Our target is a transcriptional regulator, with this sequence: MQETVQKKIISLCGSQSELARRLGKNSQTVSVWFRTQVASTEVLNACRVLDWQVTPHELRPDLYPNLTDGLPQQETAHAHNQP

We start from a 94-residue minibinder: PPMTREERRARMRRLRQIMNRLGRVIVRLDRIAFQLRIRADRLARRAAAGEGGGERARAIRRIARRLERIARRLVRLEEAYQAAYIELDAADQN

This is the structural model for those sequences.
């Protein structure tokens, strides 16, 4: 994981252990991710528990090559007004 | 006999390669299923307006659900490979 992304995550949630707690993972699993990469199955979950302040592209650009890939669609007035 | 450090690291590299390939397939299946659901929703709206296509919309939704089920099974498989990788990594740190 790039150092800039690591620092951003720690800034947002405080520690690797806190990220692990939010995801229901042990700290060892998250420690491995910081040395390597976030597991593909956990990228969106990690983004979600960080309130999408870190994007799927930032975590895994090999899986999400475009800046907006994997981002949730915003709930809008469209959903309210659609048939 | 105990696995050598070189053998352990070689196995870890193979597990990462498998996990990366599974990850690419899972993400692609999710993307395809999402696009199929958008298309089916458009067809369903046209059918509700009397333009036909309701059966095609339902067929496309069935395909999307099948792709989603396949992706979920691959997620479980990748989780098993990740668990194996984490165990080997713990041994390599010692």
């Amino acid at each position: 994981m790039q150092e800039t992304v690591q620092k951003k995550i720690i800034s947002l949630c405080g520690s690797q252990s806190e990220l692990a707690r939010r995801l229901g993972k042990n700290s060892q699993t998250v420690s491995v991710w910081f040395r390597t990469q976030v597991a593909s199955t956990e990228v969106l979950n990690a983004c979600r528990v960080l309130d999408w302040q870190v994007t799927p592209h930032e975590l895994r650009p090999d899986l999400y090559p475009n800046l907006t890939d994997g981002l949730p669609q915003q709930e809008t007035a469209h959903a309210h007004n659609q048939p | 006999p105990p696995m050598t450090r070189e053998e352990r690291r070689a196995r870890m590299r193979r597990l990462r390669q498998i996990m990366n390939r599974l990850g690419r397939v899972i993400v692609r299946l999710d993307r395809i299923a999402f696009q199929l659901r958008i298309r089916a929703d458009r067809l369903a709206r046209r059918a509700a307006a009397g333009e036909g296509g309701g059966e095609r919309a339902r067929a496309i939704r069935r395909i999307a659900r099948r792709l989603e089920r396949i992706a979920r099974r691959l997620v479980r498989l990748e989780e098993a490979y990740q668990a194996a990788y984490i165990e080997l990594d713990a041994a390599d740190q010692n």

The site combines a target helix, carrying Thr29, Val32 and Arg35, with loops around Gln37, Ser40, Arg60 and Leu63. The binder lays two helices against it. Every verdict on binding here, like every structure, is computed rather than measured.

We begin with tyrosine in place of Asp89, which sits on the binder's second helix, rests against target Val32 and forms a salt bridge with Arg35. This substitution is predicted to weaken binding. The mutant has no reliable bound pose, plausibly because a bulky neutral ring cannot replace the charge pairing. The starting design remains our reference, the best so far.

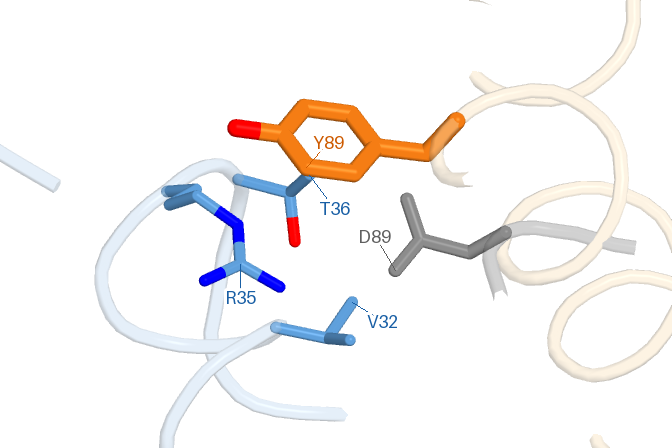
Tyrosine (new, orange) in place of Asp89 (old, gray), with target Val32, Arg35 and Thr36 in blue. In every panel, a dashed line is a polar contact in that particular model; the discussion ignores those that don't recur across predictions.

Next is proline in place of Glu78, a second-helix residue that hydrogen-bonds to target Ser40. The computed verdict is stabilizing for binding, and this mutant becomes the reference. Proline only grazes target Thr41, but binder Arg31 gains a salt bridge with target Asp69. Proline tends to bend helices, so the benefit may come from a shift in fit.

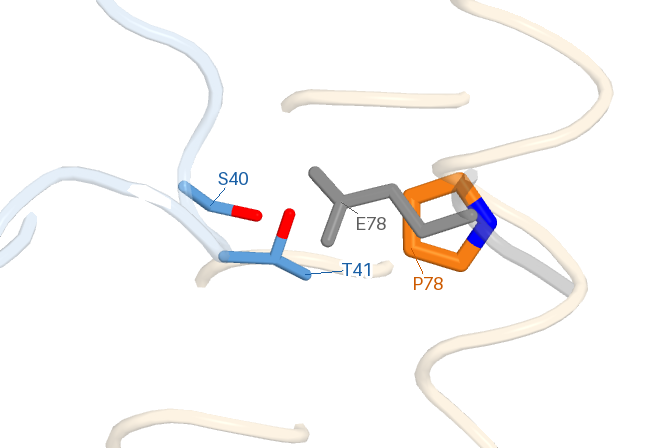
Proline in place of Glu78, beside target Ser40 and Thr41.

Now take tyrosine in place of Arg16, glutamate in place of Arg24 and tyrosine in place of Ile86. The first-helix arginines meet target Thr36 and Leu63 respectively, while the second-helix isoleucine nestles against Gln28, Thr29 and Val32. As modeled, the combination appears to impair binding severely. No convincing complex emerges; crowding or lost positive charge could be responsible, but we cannot separate them.

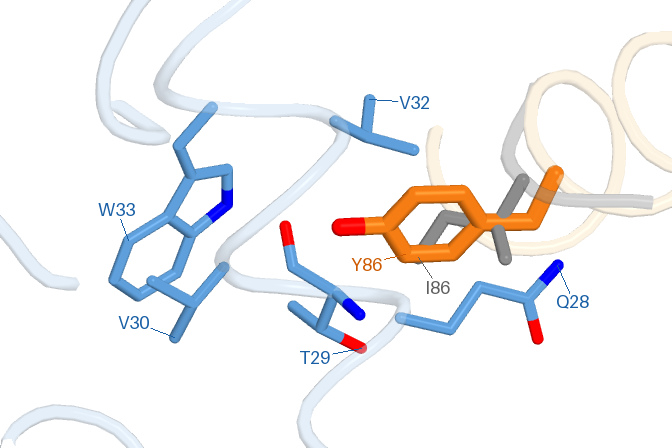
Tyrosine in place of Ile86, overlaid on the reference pose near target Gln28, Thr29 and Val32.

Near the binder's end, consider tyrosine in place of Gln93, which just brushes target Arg35. This substitution greatly weakens predicted binding. The binder's placement becomes uncertain, which so slight an original contact does not explain.

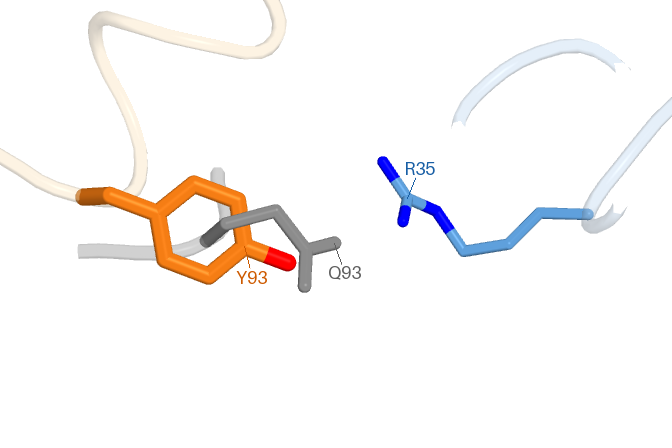
Tyrosine in place of Gln93, overlaid on the reference pose beside target Arg35.

On the first helix, we have glutamate in place of Asn20, which hydrogen-bonds to target Gln37 and Arg60. The prediction is strongly destabilizing for binding, with no dependable pose. An acid might seem to suit Arg60, but the longer side chain may spoil the bonding geometry, and target Asp62 nearby could repel it.

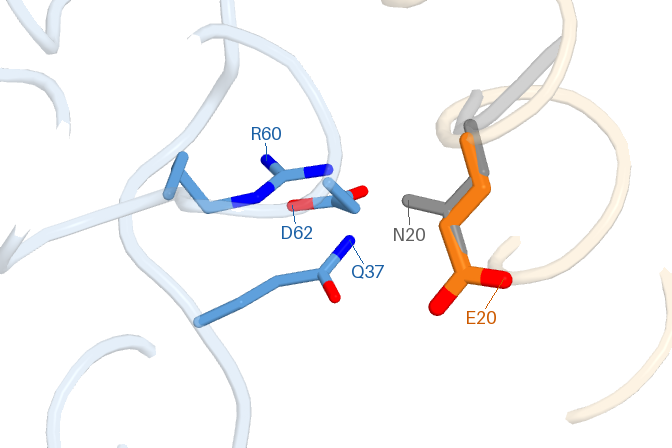
Glutamate in place of Asn20, overlaid on the reference pose near target Gln37, Arg60 and Asp62.

What about glutamine in place of Glu79, a second-helix residue in light contact with target Thr41? In the model, it appears to impair binding sharply. No bound arrangement can be trusted. The charge may matter, though the contacts do not show why.

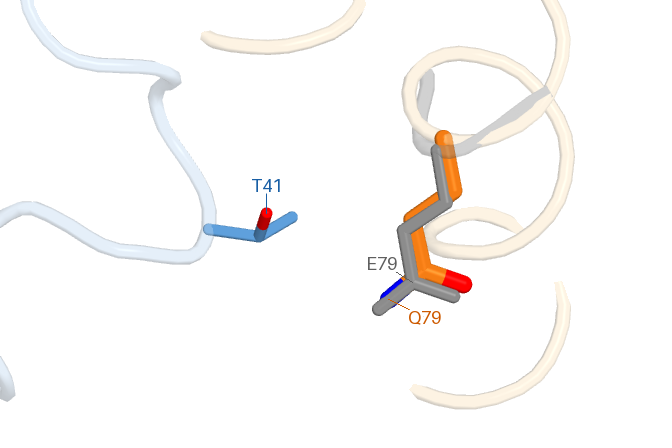
Glutamine in place of Glu79, beside target Thr41.

The next mutant has glutamine in place of Asp89, the partner of target Val32 and Arg35. It is expected to weaken binding greatly, and it finds no reliable pose. Both neutral replacements have now fared badly, suggesting that the salt bridge matters.

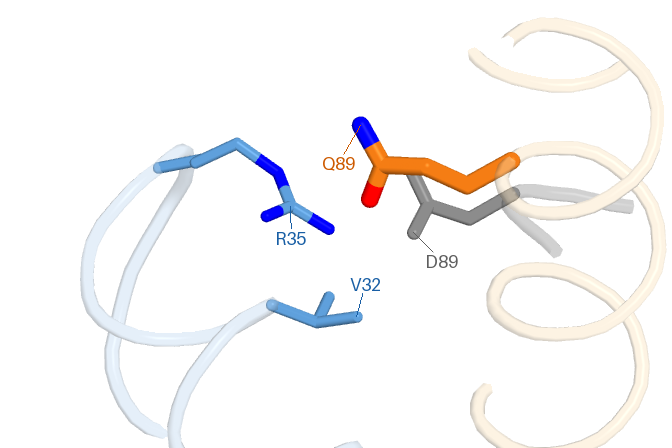
Glutamine in place of Asp89, with target Val32 and Arg35.

Now we have arginine in place of both Asp41 and Leu77, neither in lasting contact with the target, and valine in place of Ile86, which lies against target Gln28, Thr29 and Val32. The computed verdict is heavily destabilizing for binding. The arginines find no steady partner, and valine loses Thr29. Thinner packing may contribute, as may disturbance of the binder's own helices.

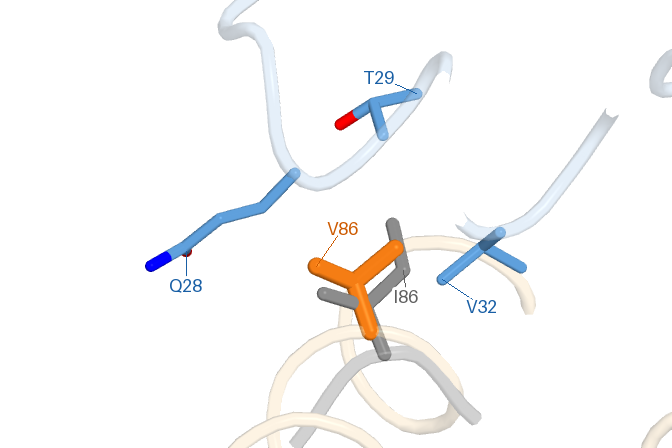
Valine in place of Ile86, with target Gln28, Thr29 and Val32.

Consider lysine in place of Val75, where the second helix leans on target Thr41. As modeled, this appears to enhance binding, so Lys75 joins Pro78 in the reference. Lysine rests on the same threonine, so the contacts leave the gain unexplained. Perhaps its charge suits the neighborhood of target Glu42.

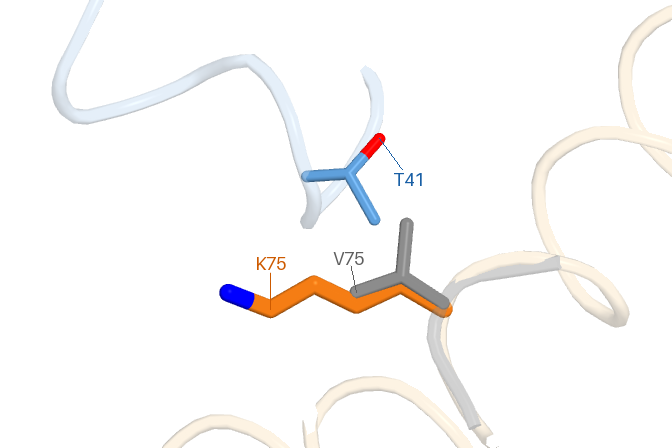
Lysine in place of Val75, beside target Thr41.

Next comes glutamine in place of Arg16, which in this reference touches target Thr36 and hydrogen-bonds to Gln37. The substitution leaves predicted binding about as it is, and is not carried forward. Glutamine gives up Thr36 but keeps the hydrogen bond, so a neutral polar group seems sufficient here.

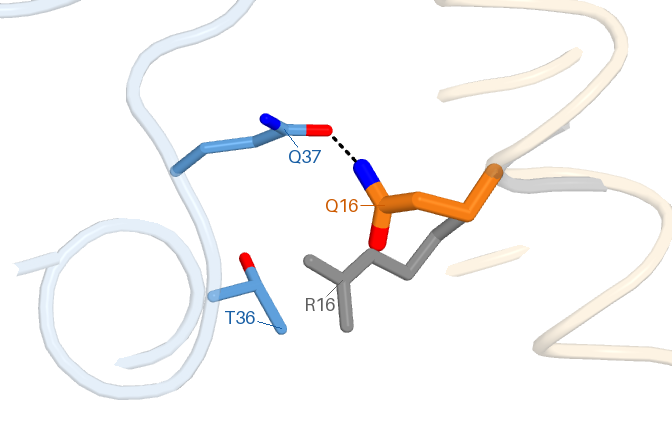
Glutamine in place of Arg16, with target Thr36 and Gln37.

Now take arginine in place of Ile38, glutamate in place of Pro78 and glutamate in place of Gln82. On the first helix, Ile38 skims target Gln73; on the second, Pro78 grazes Ser40 and Thr41, and Gln82 lies against Ala39. The prediction is stabilizing for binding, and all three enter the reference. Arg38 forms a salt bridge with target Glu75, the restored Glu78 hydrogen-bonds to the side chain and backbone of target Ser40, and Glu82 bonds to target Trp33. These polar links probably outweigh binder Arg16 losing target Thr36, though no single substitution can take the credit.

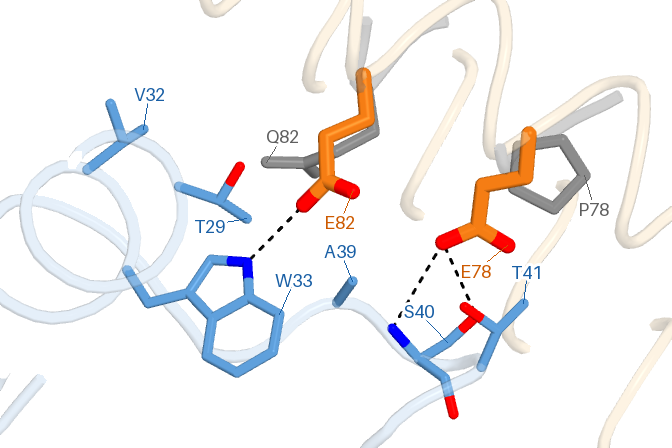
Glutamate in place of both Gln82 and Pro78, near target Trp33, Ala39, Ser40 and Thr41.

The next mutant combines serine in place of Arg16, methionine in place of Glu82 and glutamate in place of Asp89. The original residues meet target Gln37, Trp33, and Val32 with Arg35, respectively. In the model, this appears to impair binding severely. Serine makes no lasting contact, methionine only brushes the target, and Glu89 keeps the salt bridge but loses Val32. Binder Glu78 also loses its bond to the backbone of target Ser40. Several losses probably add up.

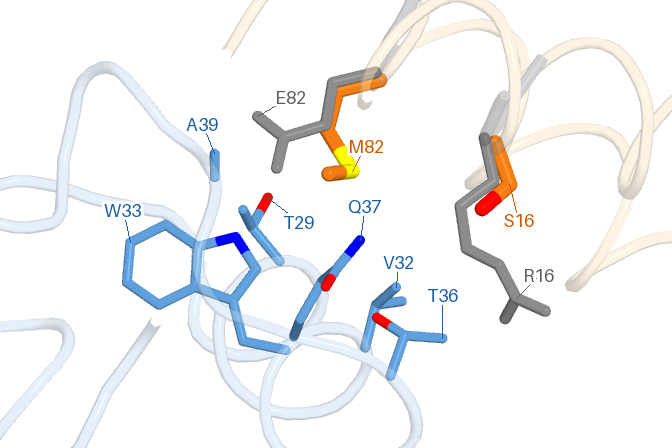
Methionine in place of Glu82 and serine in place of Arg16, near target Val32, Trp33, Gln37 and Ala39.

Here we have leucine in place of Gly23, isoleucine in place of Val27 and tryptophan in place of Glu82. On the first helix, Gly23 lightly meets target Ser40 and Leu63, and Val27 sits against Leu63 and Tyr64; Glu82 bonds to target Trp33. Together the substitutions greatly weaken predicted binding. No credible pose results, possibly because all three add bulk where room is limited.

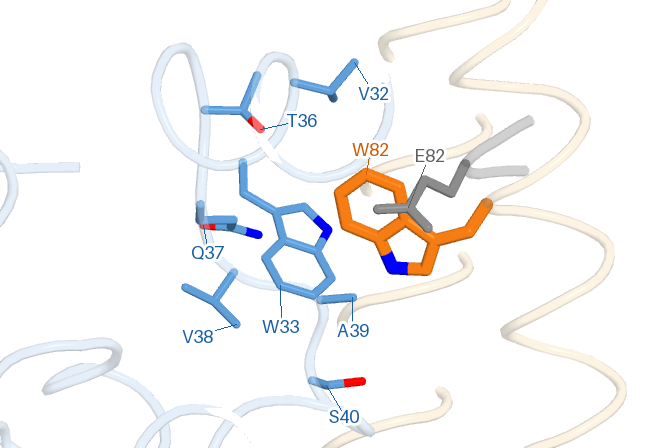
Tryptophan in place of Glu82, near target Val32, Trp33 and the loop from Thr36 to Ser40.

Then comes histidine in place of Arg16, leucine in place of Asn20 and asparagine in place of Glu78. The old target partners are Gln37, Gln37 with Arg60, and Ser40, respectively. The computed verdict is strongly destabilizing for binding. Histidine hydrogen-bonds to Gln37, leucine merely rests against it, and asparagine holds Ser40 without the backbone bond. Binder Ile86 also slips off target Val32. Losing the Asn20 hydrogen bonds is a likely contributor.

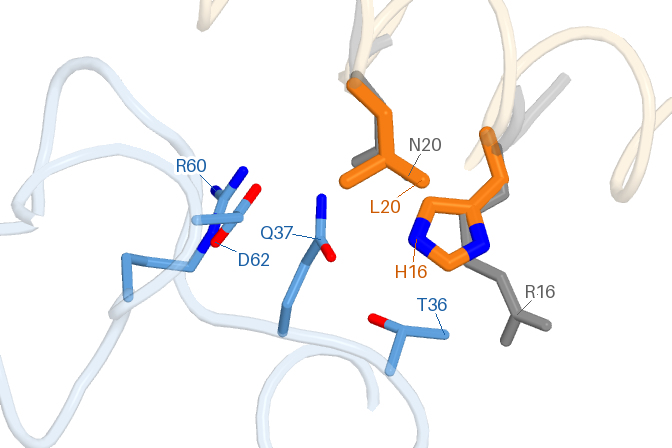
Leucine in place of Asn20 and histidine in place of Arg16, near target Thr36, Gln37 and Arg60.

What about asparagine in place of Ile26, a first-helix residue that scarcely reaches target Ser40? As modeled, it appears to leave binding essentially unaffected, and the reference stands. Asparagine has no steady partner. Binder Phe34 gains contact with target Gln73 while binder Glu78 loses its backbone bond, changes that may offset each other.

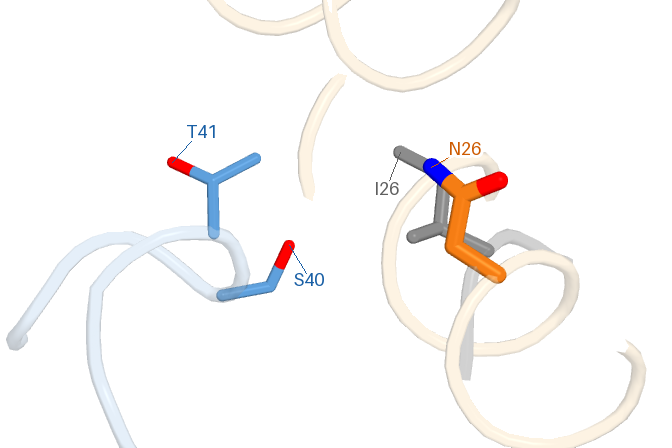
Asparagine in place of Ile26, with target Ser40 and Thr41.

Now consider glutamate in place of Met3, leucine in place of Gly23 and lysine in place of Val27. Met3 lies in a loop without lasting target contact, Gly23 skims target Ser40 and Leu63, and Val27 presses on Leu63 and Tyr64. This mutant is predicted to weaken binding greatly, and its pose is unresolved. Crowding at position 23 and a charge against a hydrophobic patch are both plausible causes.

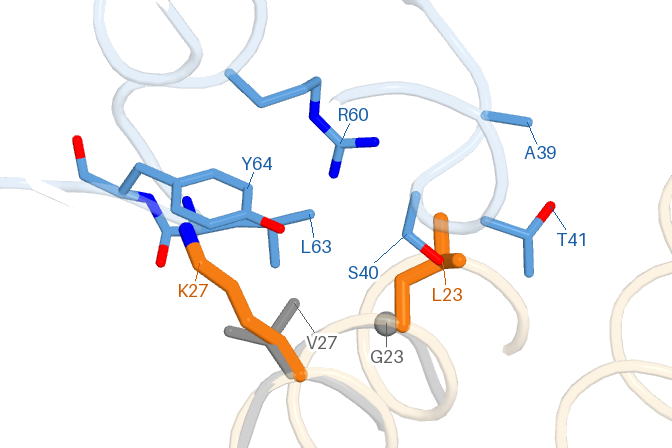
Lysine in place of Val27 and leucine in place of Gly23, overlaid on the reference pose near target Ser40, Leu63 and Tyr64.

Take methionine in place of Arg31, alanine in place of Ile86 and threonine in place of Ala90. Arg31 and Ala90 graze target Leu63 and Gln28 respectively, while Ile86 covers Gln28, Thr29 and Val32. The prediction is destabilizing for binding. Methionine makes no steady contact, and alanine hardly reaches the target, although threonine hydrogen-bonds to Gln28. Binder Phe34 picks up target Gln73, and binder Glu82 trades its bond to target Trp33 for contact with Ala39. The gains probably fail to repay the lost packing and bond.

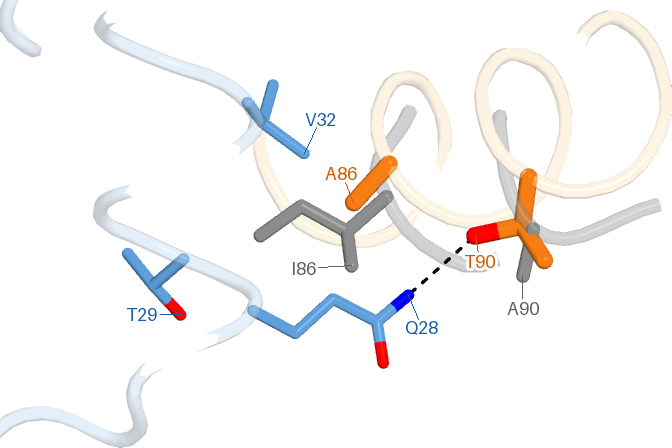
Alanine in place of Ile86 and threonine in place of Ala90, with target Gln28, Thr29 and Val32.

The best design overall differs from the start by Arg38, Lys75 and Glu82, with glutamate back at position 78. Its predicted binding is far better than the start's, and its interface is modeled with confidence.

Its sequence is: PPMTREERRARMRRLRQIMNRLGRVIVRLDRIAFQLRRRADRLARRAAAGEGGGERARAIRRIARRLERIARRLKRLEEAYEAAYIELDAADQN

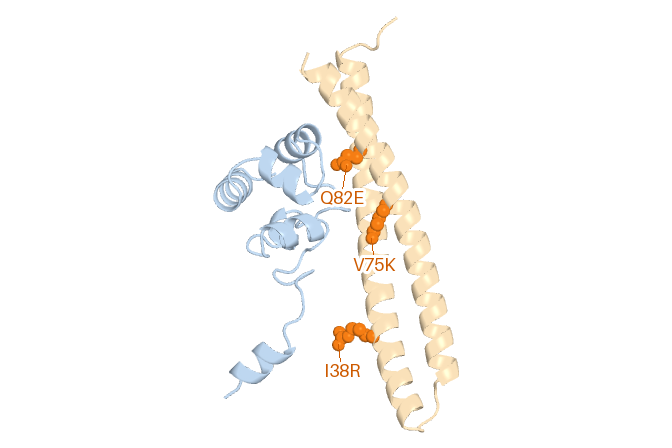
The final complex, with the target pale blue, the binder pale orange and side chains that differ from the start as orange spheres.

So what does this target want? On the binder's first helix, the predictions favor a short amide at 20 for target Gln37 and Arg60, and a compact hydrophobic residue at 27 for Leu63 and Tyr64, with Gly23 and Arg24 alongside. On the second, they favor lysine at 75 against target Thr41, isoleucine at 86 beside Tyr85 to cover target Val32, and aspartate at 89 for Arg35. As a group, they favor arginine at 38 and glutamates at 78 and 82, facing target Glu75, Ser40 and Trp33, though proline at 78 does well in an earlier setting.

Binder positions 16 and 26 tolerate an amide. The predictions argue against neutralizing Asp89 or Glu79, an acid at 20 and tyrosine at 93. Less directly, since the evidence comes from combined substitutions, they discourage crowding positions 23 and 27 or resizing Ile86.